Target, N-(5'-phosphoribosyl)anthranilate isomerase from Rhodobacterales (possibly a single domain of it): MLVKSPNHAREWIDQVFAAKSVARGGIVRRSVAWVEHEIGRGRFIQEVEARGFHLLECGGQFIVICNRRPIRNLV

Starting nanobody: QVQLQESGGGLVQAGGSLRVSCAASGRTSSIYIVAWFRQAPGKEREFLAAMTSRGFREYGDSVRGRFTISRDYAKNSVDLQLDGLRPEDTAVYYCAATDLPVEMDDPENYDYWGQGTQVTVSS

Structure prediction before any mutation:
Amino acid sequence: MLVKSPNHAREWIDQVFAAKSVARGGIVRRSVAWVEHEIGRGRFIQEVEARGFHLLECGGQFIVICNRRPIRNLV
Amino acid sequence: QVQLQESGGGLVQAGGSLRVSCAASGRTSSIYIVAWFRQAPGKEREFLAAMTSRGFREYGDSVRGRFTISRDYAKNSVDLQLDGLRPEDTAVYYCAATDLPVEMDDPENYDYWGQGTQVTVSS
Repeated sequence: MLVKSPNHAREWIDQVFAAKSVARGGIVRRSVAWVEHEIGRGRFIQEVEARGFHLLECGGQFIVICNRRPIRNLV
Repeated sequence: QVQLQESGGGLVQAGGSLRVSCAASGRTSSIYIVAWFRQAPGKEREFLAAMTSRGFREYGDSVRGRFTISRDYAKNSVDLQLDGLRPEDTAVYYCAATDLPVEMDDPENYDYWGQGTQVTVSS
């Protein structure tokens, strides 16, 4: 059990951003601790930024808004 | 495909401990995340813990510090140690698995489910 070990950072990142919600400009949520464990904080930020997406951190979670539309903070 | 089977449930007095185990059979080479959930009657399924093949572990807020997920290499299982049990921990405990690095706490992300094991905690 727990046998799959993906070829690391590239494959993990590609699977995160392969979700249908990403293709529709939606939202993806991932634990900060998990991201740091798998690929590191810096690499994740670079990957989000390279796609032109938005990244928030709240309550130990990364929240990625998977589109390039401007953000307006209302509060 | 993958079949999951939980074991180790039972009746225990408040303050006691149990260990529940999740064994897999079939095409298990693709399993990346194993998670534990529970469901009490009339309630929604609750995330307890998950473990990845790379050793990352995550816990639900309600059980952090009391429950421990671990891999048992001898049994080839993923176990959940339940300590400090309370009557409100009474539920059916489910094992679930997926091959993708998805949100661990969302039961809809899991492709394979066991039938569950009953844990009952008496006062």

The site comprised the target's N-terminal loop (Met1 to Ser5), a helical face from His8 to Val16, a strand carrying Arg29, Arg30 and Ser31, and another helix bearing Ala33, Trp34, His37 and Glu38. The starting binder surrounded target Trp34 with side chains from all three CDRs and set two acidic CDR3 residues against the strand's arginines.

All structures and binding effects here were computed rather than measured, so however plausible, they remain predictions. Substitutions were always in the nanobody, numbered sequentially rather than by an antibody scheme. Each trial was built on and compared with the reference, meaning the best design up to then.

## Trial 1

Ser30 went to Phe, Thr52 to Ile, Ser53 to Arg and Phe56 to Leu. Ser30 had no stable contact and Ser53 grazed target Lys4, while Thr52 lay against target Trp34 and Phe56 covered Ala33, Trp34 and His37. Predicted affinity decreased sharply, and no reliable pose emerged. Disturbing two neighbors of Trp34 may have been responsible, but the four substitutions could not be separated.

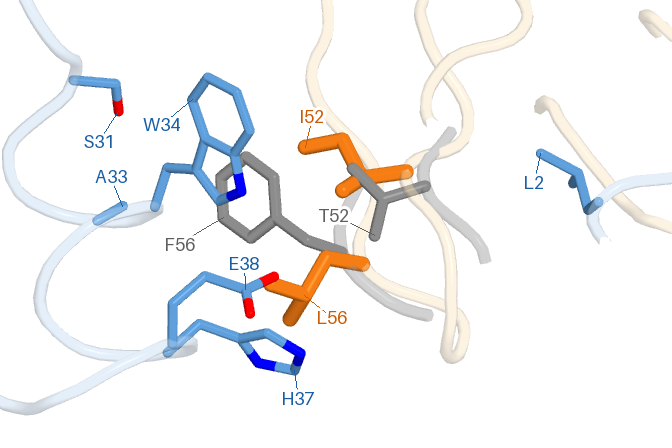
Phe56 to Leu and Thr52 to Ile, overlaid on the earlier pose near target Trp34 and His37, with old side chains gray, new ones orange and target residues blue. Each close-up shows one of several predicted models, with close polar atoms joined by dashes; a bond that most other predictions lack is treated as absent in the text.

## Trial 2

Phe56, on the target's Trp34 helix, became Tyr, and Glu58, hydrogen bonded to target Ser31, became His. The variant was about level by the score and was not adopted. Tyr56 preserved the ring packing and hydrogen bonded to Ser31 and His37, whereas His58 made no lasting contact. One partner for Ser31 may simply have replaced another.

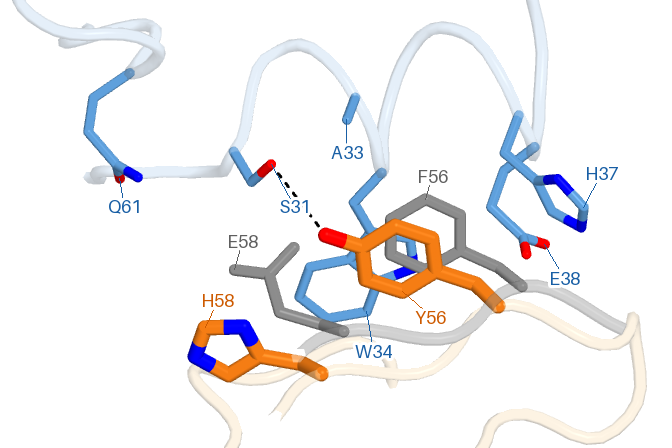
Phe56 to Tyr and Glu58 to His beside target Ser31, Trp34 and His37.

## Trial 3

The substitutions were Arg54 to Asn and Met104 to Leu. Arg54 had contacted target His8 and His37 and formed a salt bridge with Glu38; Met104 had rested on target Trp34. Predicted affinity increased, making this the reference. Asn54 kept only a hydrogen bond to Glu38, Leu104 stayed on Trp34, and binder Tyr32 traded its Glu38 bond for packing on target Ser5. The contacts did not explain the gain, though both new side chains have less flexibility to lose on binding.

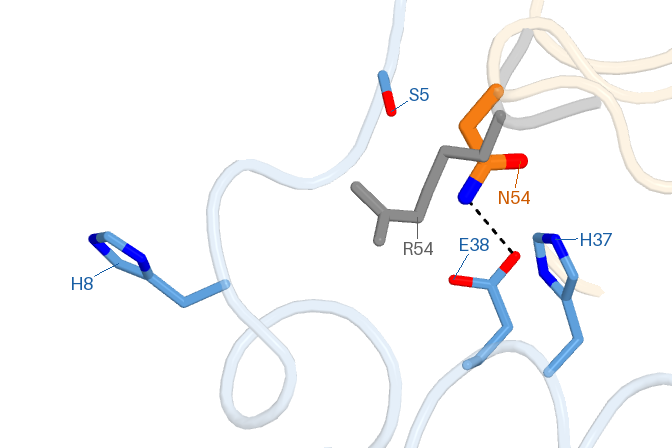
Arg54 to Asn near target Ser5, His8, His37 and Glu38.

## Trial 4

This trial combined Tyr32 to Met, Asn54 to Ser, Gly55 to Asp and Phe56 to Tyr. Tyr32 had touched target Lys4, Ser5, Pro6, Trp12 and Trp34. Asn54 had bonded to Glu38, Gly55 had no steady partner, and Phe56 had covered the Trp34 helix. The result was superior by the score, and all four were carried forward.

Ser54 kept the Glu38 bond and also reached target Lys4, His8 and His37. Tyr56 added hydrogen bonds to Ser31 and the Trp34 backbone, while Met32 and Asp55 made only glancing contacts. Along the target's N-terminus, binder Ile31 shifted its backbone pairing from Val3 and Lys4 to Leu2, and binder Thr28 met Met1. A closer CDR2 fit may have helped, as may that rearrangement.

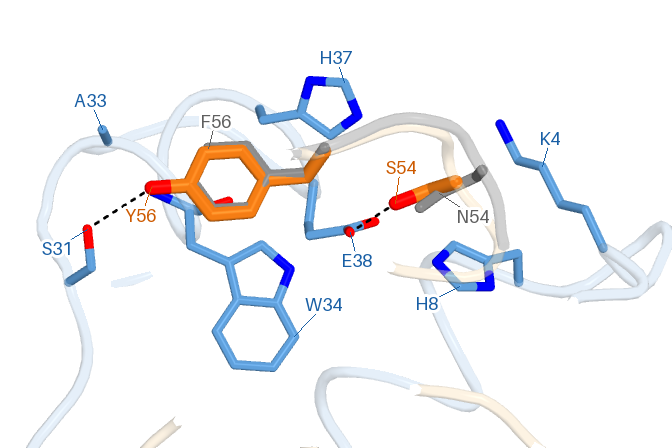
Phe56 to Tyr and Asn54 to Ser among target His8, Ser31, Trp34, His37 and Glu38.

## Trial 5

Met32, lightly touching target Leu2, Trp12 and Gln15, became Ile, and Thr52, against target Trp34, became Phe. The design was far inferior by the score and lacked a dependable pose. Both replacements of Thr52 had now accompanied large losses, suggesting that its small polar side chain suited the space beside Trp34, although neither was tested alone.

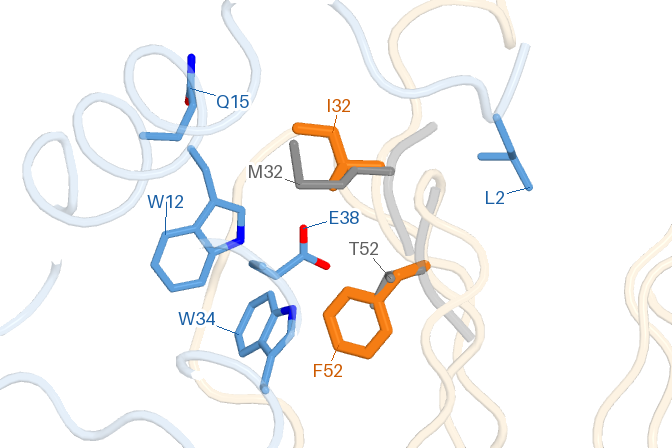
Thr52 to Phe and Met32 to Ile near target Trp12, Gln15 and Trp34.

## Trial 6

Ser54 was changed to Tyr and Val102 to Trp. The serine had nestled among target Lys4, His8, His37 and Glu38; the valine had skimmed Arg30 and Trp34. Predicted affinity decreased steeply, with no trustworthy placement of the binder. Rigid rings may have been hard to accommodate, even though the long but flexible Arg had once fitted at position 54.

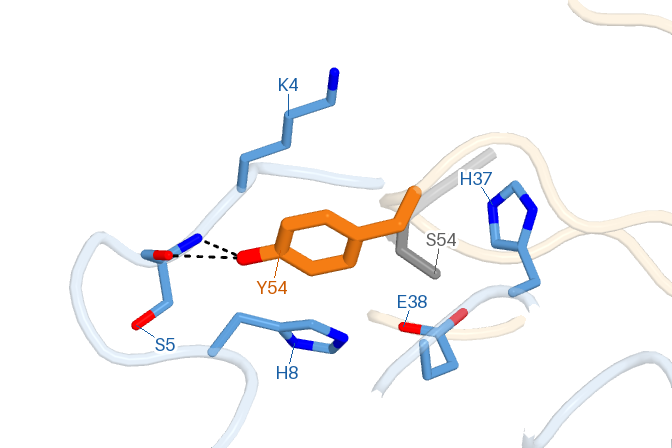
Ser54 to Tyr near target Lys4, His8, His37 and Glu38.

## Trial 7

Here Pro101 went to Trp and Asp105 to Asn. Pro101 had sat against target Trp12, Gln15, Val16 and Trp34, its backbone bonded to Arg30, and Asp105 had formed a salt bridge with Arg29. By the score this was greatly inferior, and the pose was uncertain. An indole probably overfilled the proline's niche, while the neutral amide gave up a favorable charge.

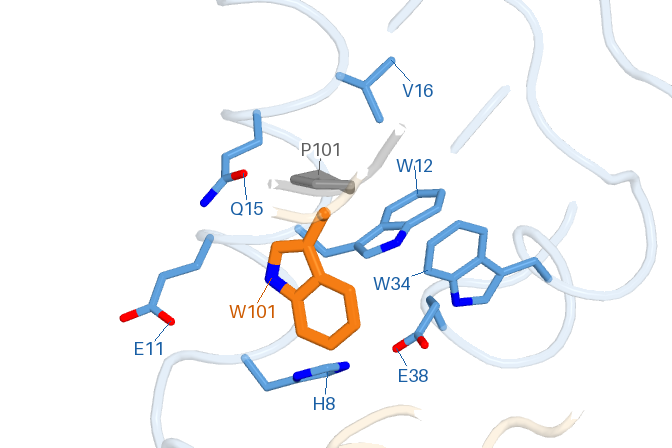
Pro101 to Trp among target Trp12, Gln15, Val16 and Trp34.

## Trial 8

Ile31, which packed against target Met1 and paired with the Leu2 backbone, became Trp. Glu58, bonded to target Ser31, became Gly. A large decrease in predicted affinity followed, without a credible pose. Losing the Glu58 bond had been tolerated in trial 2, so crowding by Trp31 was a reasonable suspect, though glycine could also have loosened the binder's strand.

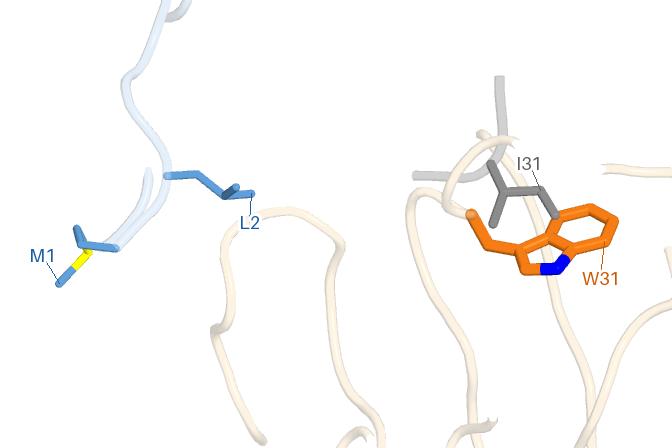
Ile31 to Trp beside target Met1 and Leu2.

## Trial 9

Tyr56 returned to Phe, and Asp99 went to Gly. Tyr56 had packed on the target's Trp34 helix and bonded to Ser31 and the Trp34 backbone; Asp99 had only brushed Gln15. Predicted affinity was essentially unchanged, and the reference stayed. Phe56 lost both hydrogen bonds but kept the packing, and Gly99 remained peripheral, implying that the ring at 56 mattered more than its hydroxyl.

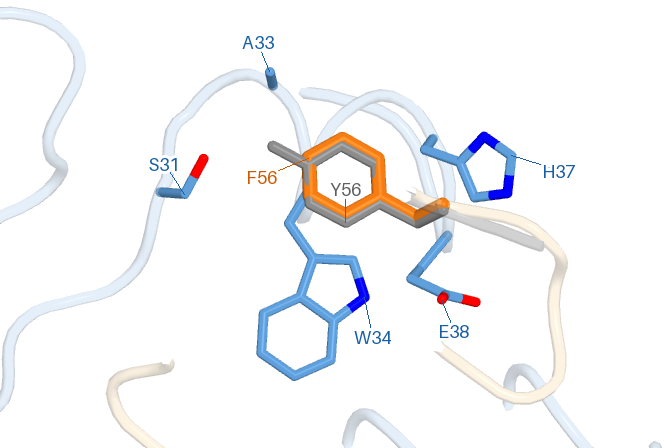
Tyr56 to Phe against target Ser31, Ala33, Trp34 and His37.

## Trial 10

Ile31, paired with the target's N-terminus, became Leu, and Leu104, on target Trp34, became Phe. This proved inferior by the score. Leu31 still touched Met1 but lost the backbone bond to Leu2, and Phe104 remained on Trp34. Binder Met51 and Asn76 picked up contacts with target Leu2 and Met1, respectively. The β-branched Ile may have supported strand-like pairing better, or Phe104 may have fitted less comfortably.

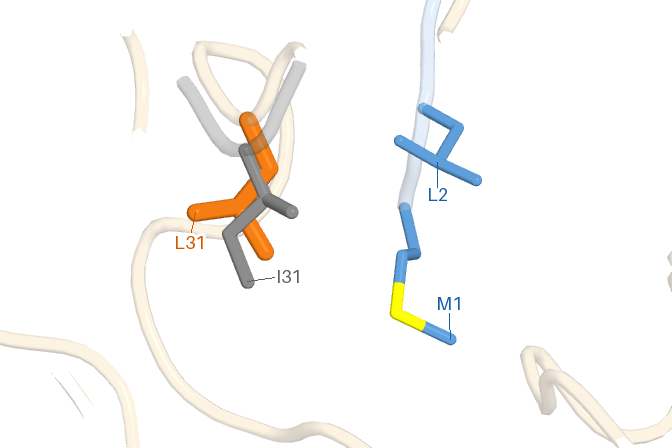
Ile31 to Leu beside target Met1 and Leu2.

## Trial 11

The next pair was Glu103 to Trp and Leu104 to Met. Glu103 had lain along target Arg29, bonded to its backbone and formed a salt bridge with Arg30; Leu104 had contacted Trp34. Predicted affinity decreased heavily, and no convincing pose was found. Since the starting design had accommodated Met104, losing the carboxylate at 103 was the likelier cause.

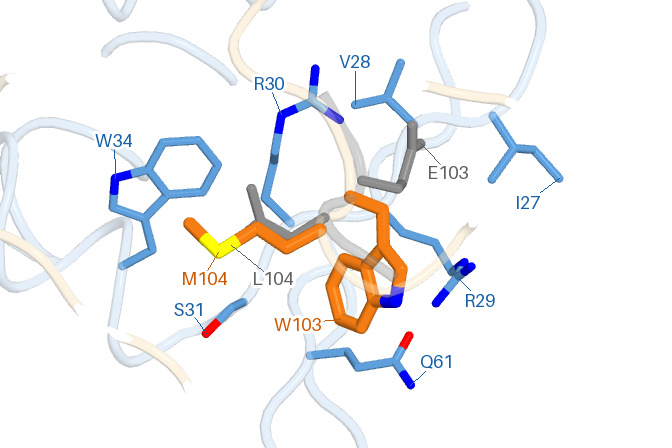
Glu103 to Trp and Leu104 to Met near target Arg29, Arg30 and Trp34.

## Trial 12

Met51 was replaced by Tyr and Asp99 by Ser. They had only grazed target Leu2 and Gln15, respectively. The variant was superior by the score and became the reference. Tyr51 now packed against Leu2, while Ser99 stayed at the margin. Covering the leucine with a broad ring was the likelier benefit, though removing the charge at 99 could have contributed.

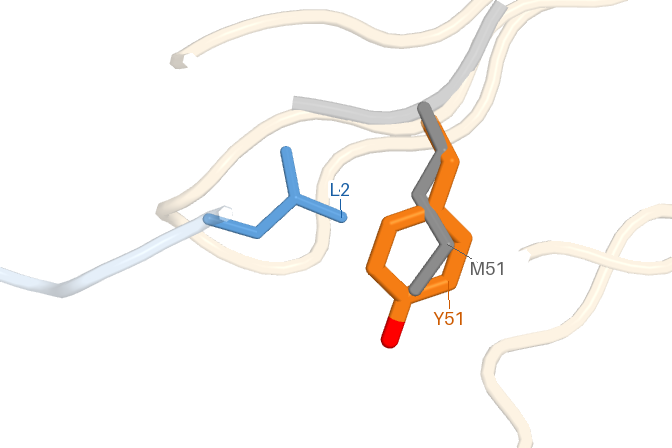
Met51 to Tyr next to target Leu2.

## Trial 13

Leu104, resting on target Trp34, went to Tyr, and Asp105, the salt bridge partner of target Arg29, went to Gln. Predicted affinity decreased substantially. Gln105 lost the bridge and merely brushed target Gln61. Tyr104 stayed on Trp34 and bonded to Ser31, but binder Tyr56 and Glu58 both lost their bonds to that serine, and Tyr56 also lost its bond to the Trp34 backbone. The new hydrogen bond apparently came at its neighbors' expense.

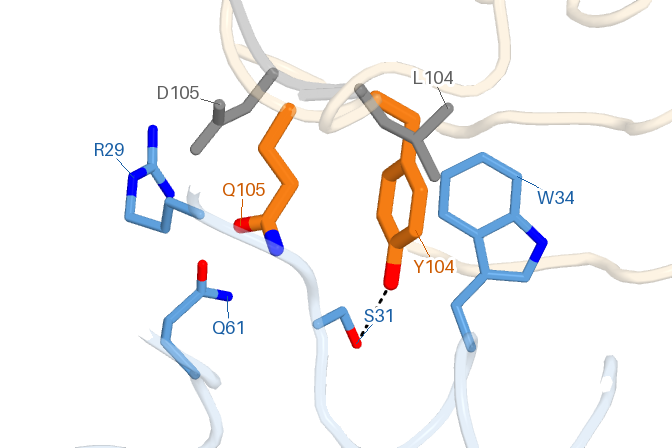
Leu104 to Tyr and Asp105 to Gln near target Arg29, Ser31, Trp34 and Gln61.

## Trial 14

Tyr51, packed against target Leu2, became Ser, and Asp105, paired with target Arg29, became Glu. The outcome was much inferior by the score. Ser51 scarcely reached Leu2. Glu105 maintained the Arg29 salt bridge, but binder Glu103 lost its own with Arg30. Uncovering the leucine probably hurt, and the longer acid may have upset the neighboring charge pair.

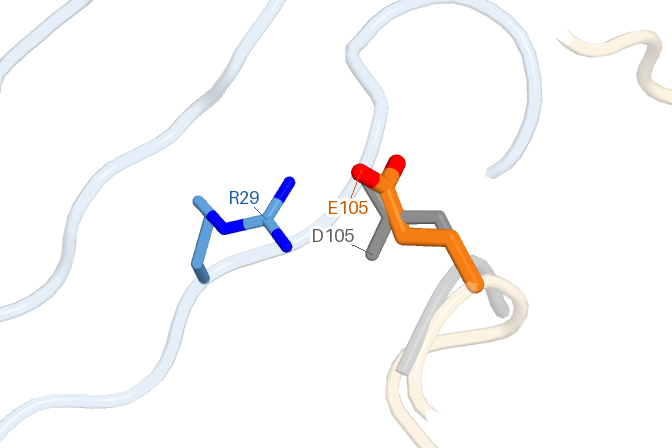
Asp105 to Glu facing target Arg29.

## Trial 15

Ser53 went to Met and Glu103 to Tyr. Ser53 had been lying against target Leu2, and Glu103 had engaged Arg29 and Arg30. There was a steep decrease in predicted affinity, and the binder could not be placed reliably. As in trial 11, a neutral ring seemed a poor substitute for an acid beside two arginines; the effect of Met53 remained unknown.

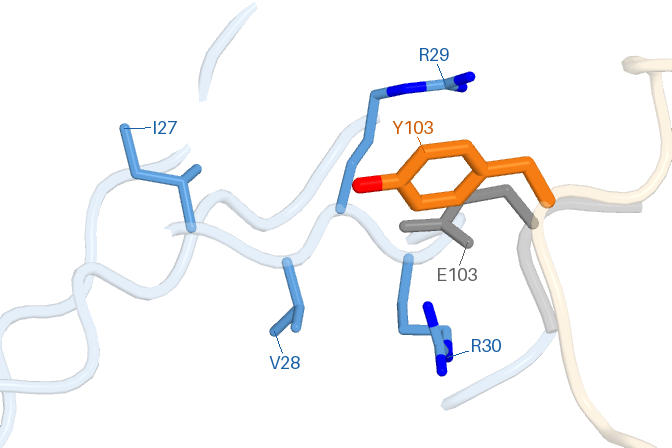
Glu103 to Tyr along target Ile27, Val28, Arg29 and Arg30.

## Trial 16

Ile33, in contact with target Trp34, was changed to Leu, and Glu103, at the target's arginine pair, to Arg. The score rated this far inferior. Leu33 left Trp34 and only skimmed Leu2. Arg103 still lay along Arg29, but lost the backbone bond and the Arg30 salt bridge, and brought two positive charges together. Repulsion and lost packing probably both counted.

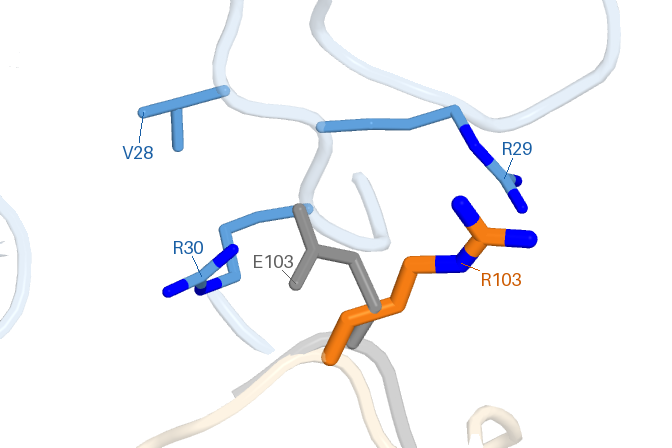
Glu103 to Arg near target Val28, Arg29 and Arg30.

## Trial 17

Ser54 became Glu and Val102 became Met. Ser54 had touched target His8 and bonded to His37 and Glu38, while Val102 had been at the edge of Arg30 and Trp34. Predicted affinity decreased markedly. Glu54 had no persistent contact, Met102 remained marginal, and binder Ala24, Thr28 and Ile31 all came off target Met1. Repulsion from Glu38 was a plausible cause, since Arg, Asn and Ser at position 54 had each paired with that acid.

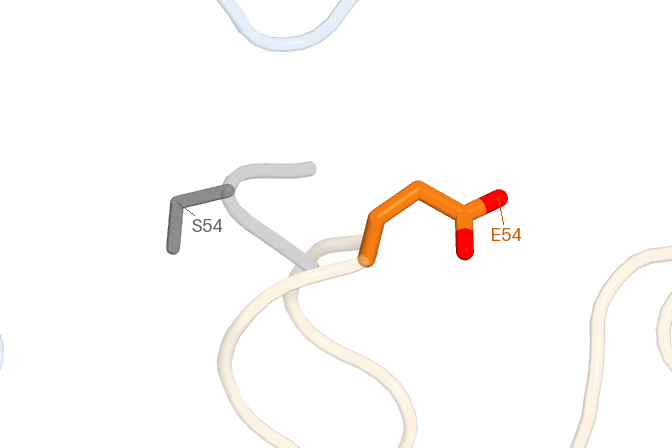
Ser54 to Glu, with the old binder overlaid on the new pose and no target residue near enough to draw.

## Trial 18

Ser53, against target Leu2, went to Arg, and Leu100, by now only brushing target Gln15, went to Gly. Predicted affinity increased, and both were kept. Arg53 ran along target Leu2, Val3, Lys4 and His8, hydrogen bonded to Lys4 and His8, and formed a salt bridge with Glu11. Binder Asp55 gained a salt bridge to Lys4, and binder Thr28 and Ser54 added hydrogen bonds to Met1 and His37, respectively.

Gly100 stayed peripheral, so the arginine's reach and charge were the likelier explanation. Arg53 had also been present in trial 1, where its companion substitutions or the different background may have masked its value.

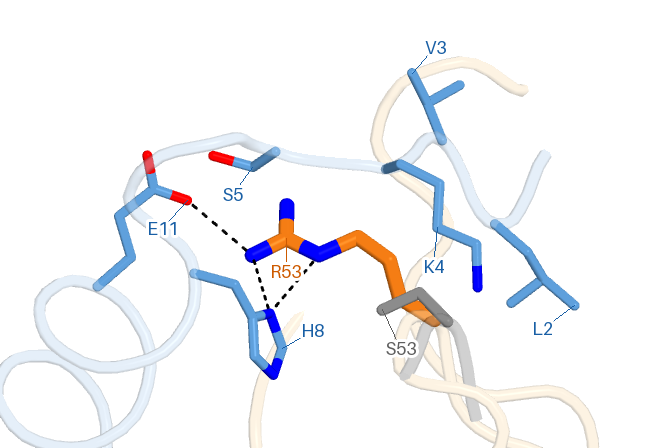
Ser53 to Arg among target Leu2, Val3, Lys4, His8 and Glu11.

## What the target favored

The best design came from trial 18: QVQLQESGGGLVQAGGSLRVSCAASGRTSSIMIVAWFRQAPGKEREFLAAYTRSDYREYGDSVRGRFTISRDYAKNSVDLQLDGLRPEDTAVYYCAATSGPVELDDPENYDYWGQGTQVTVSS

It was far superior to the start by the score, with a confidently modelled interface. It carried Tyr32 to Met, Met51 to Tyr, Ser53 to Arg, Arg54 to Ser, Gly55 to Asp, Phe56 to Tyr, Asp99 to Ser, Leu100 to Gly and Met104 to Leu.

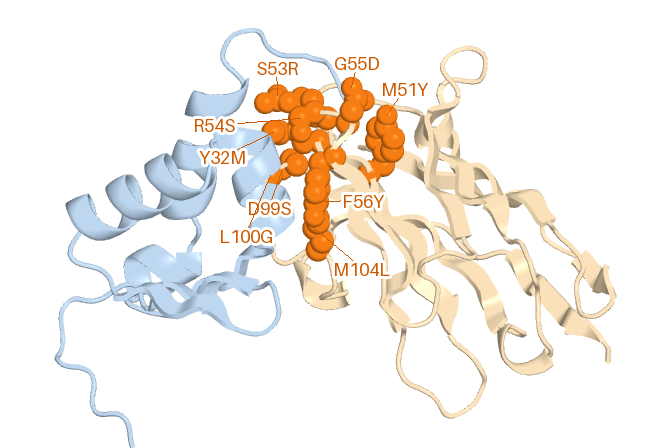
The final complex, with the target pale blue, the binder pale orange and side chains differing from the start as orange spheres.

Because substitutions always came in groups, individual preferences were inferences. Around target Trp34, the predictions favored compact binder residues (Ile33, Thr52, Pro101 and Leu104) plus a Phe or Tyr ring at 56. At the target's Arg29 and Arg30, they favored two acids, specifically Glu103 and Asp105.

Along the target's N-terminus, they favored Ile31 for backbone pairing, Tyr51 over Leu2, and Arg53 reaching to Glu11, with Asp55 opposite Lys4. Binder Thr28 and framework Arg71 also held this segment but were never varied. Position 54 did best with a small, neutral hydrogen bonding side chain facing target His37 and Glu38, while 99 and 100 tolerated small residues.

The predictions argued against large rings at binder positions 31, 52, 54, 101, 102 and 104, against losing either acid at 103 or 105, and against like charges facing target Arg29 or Glu38.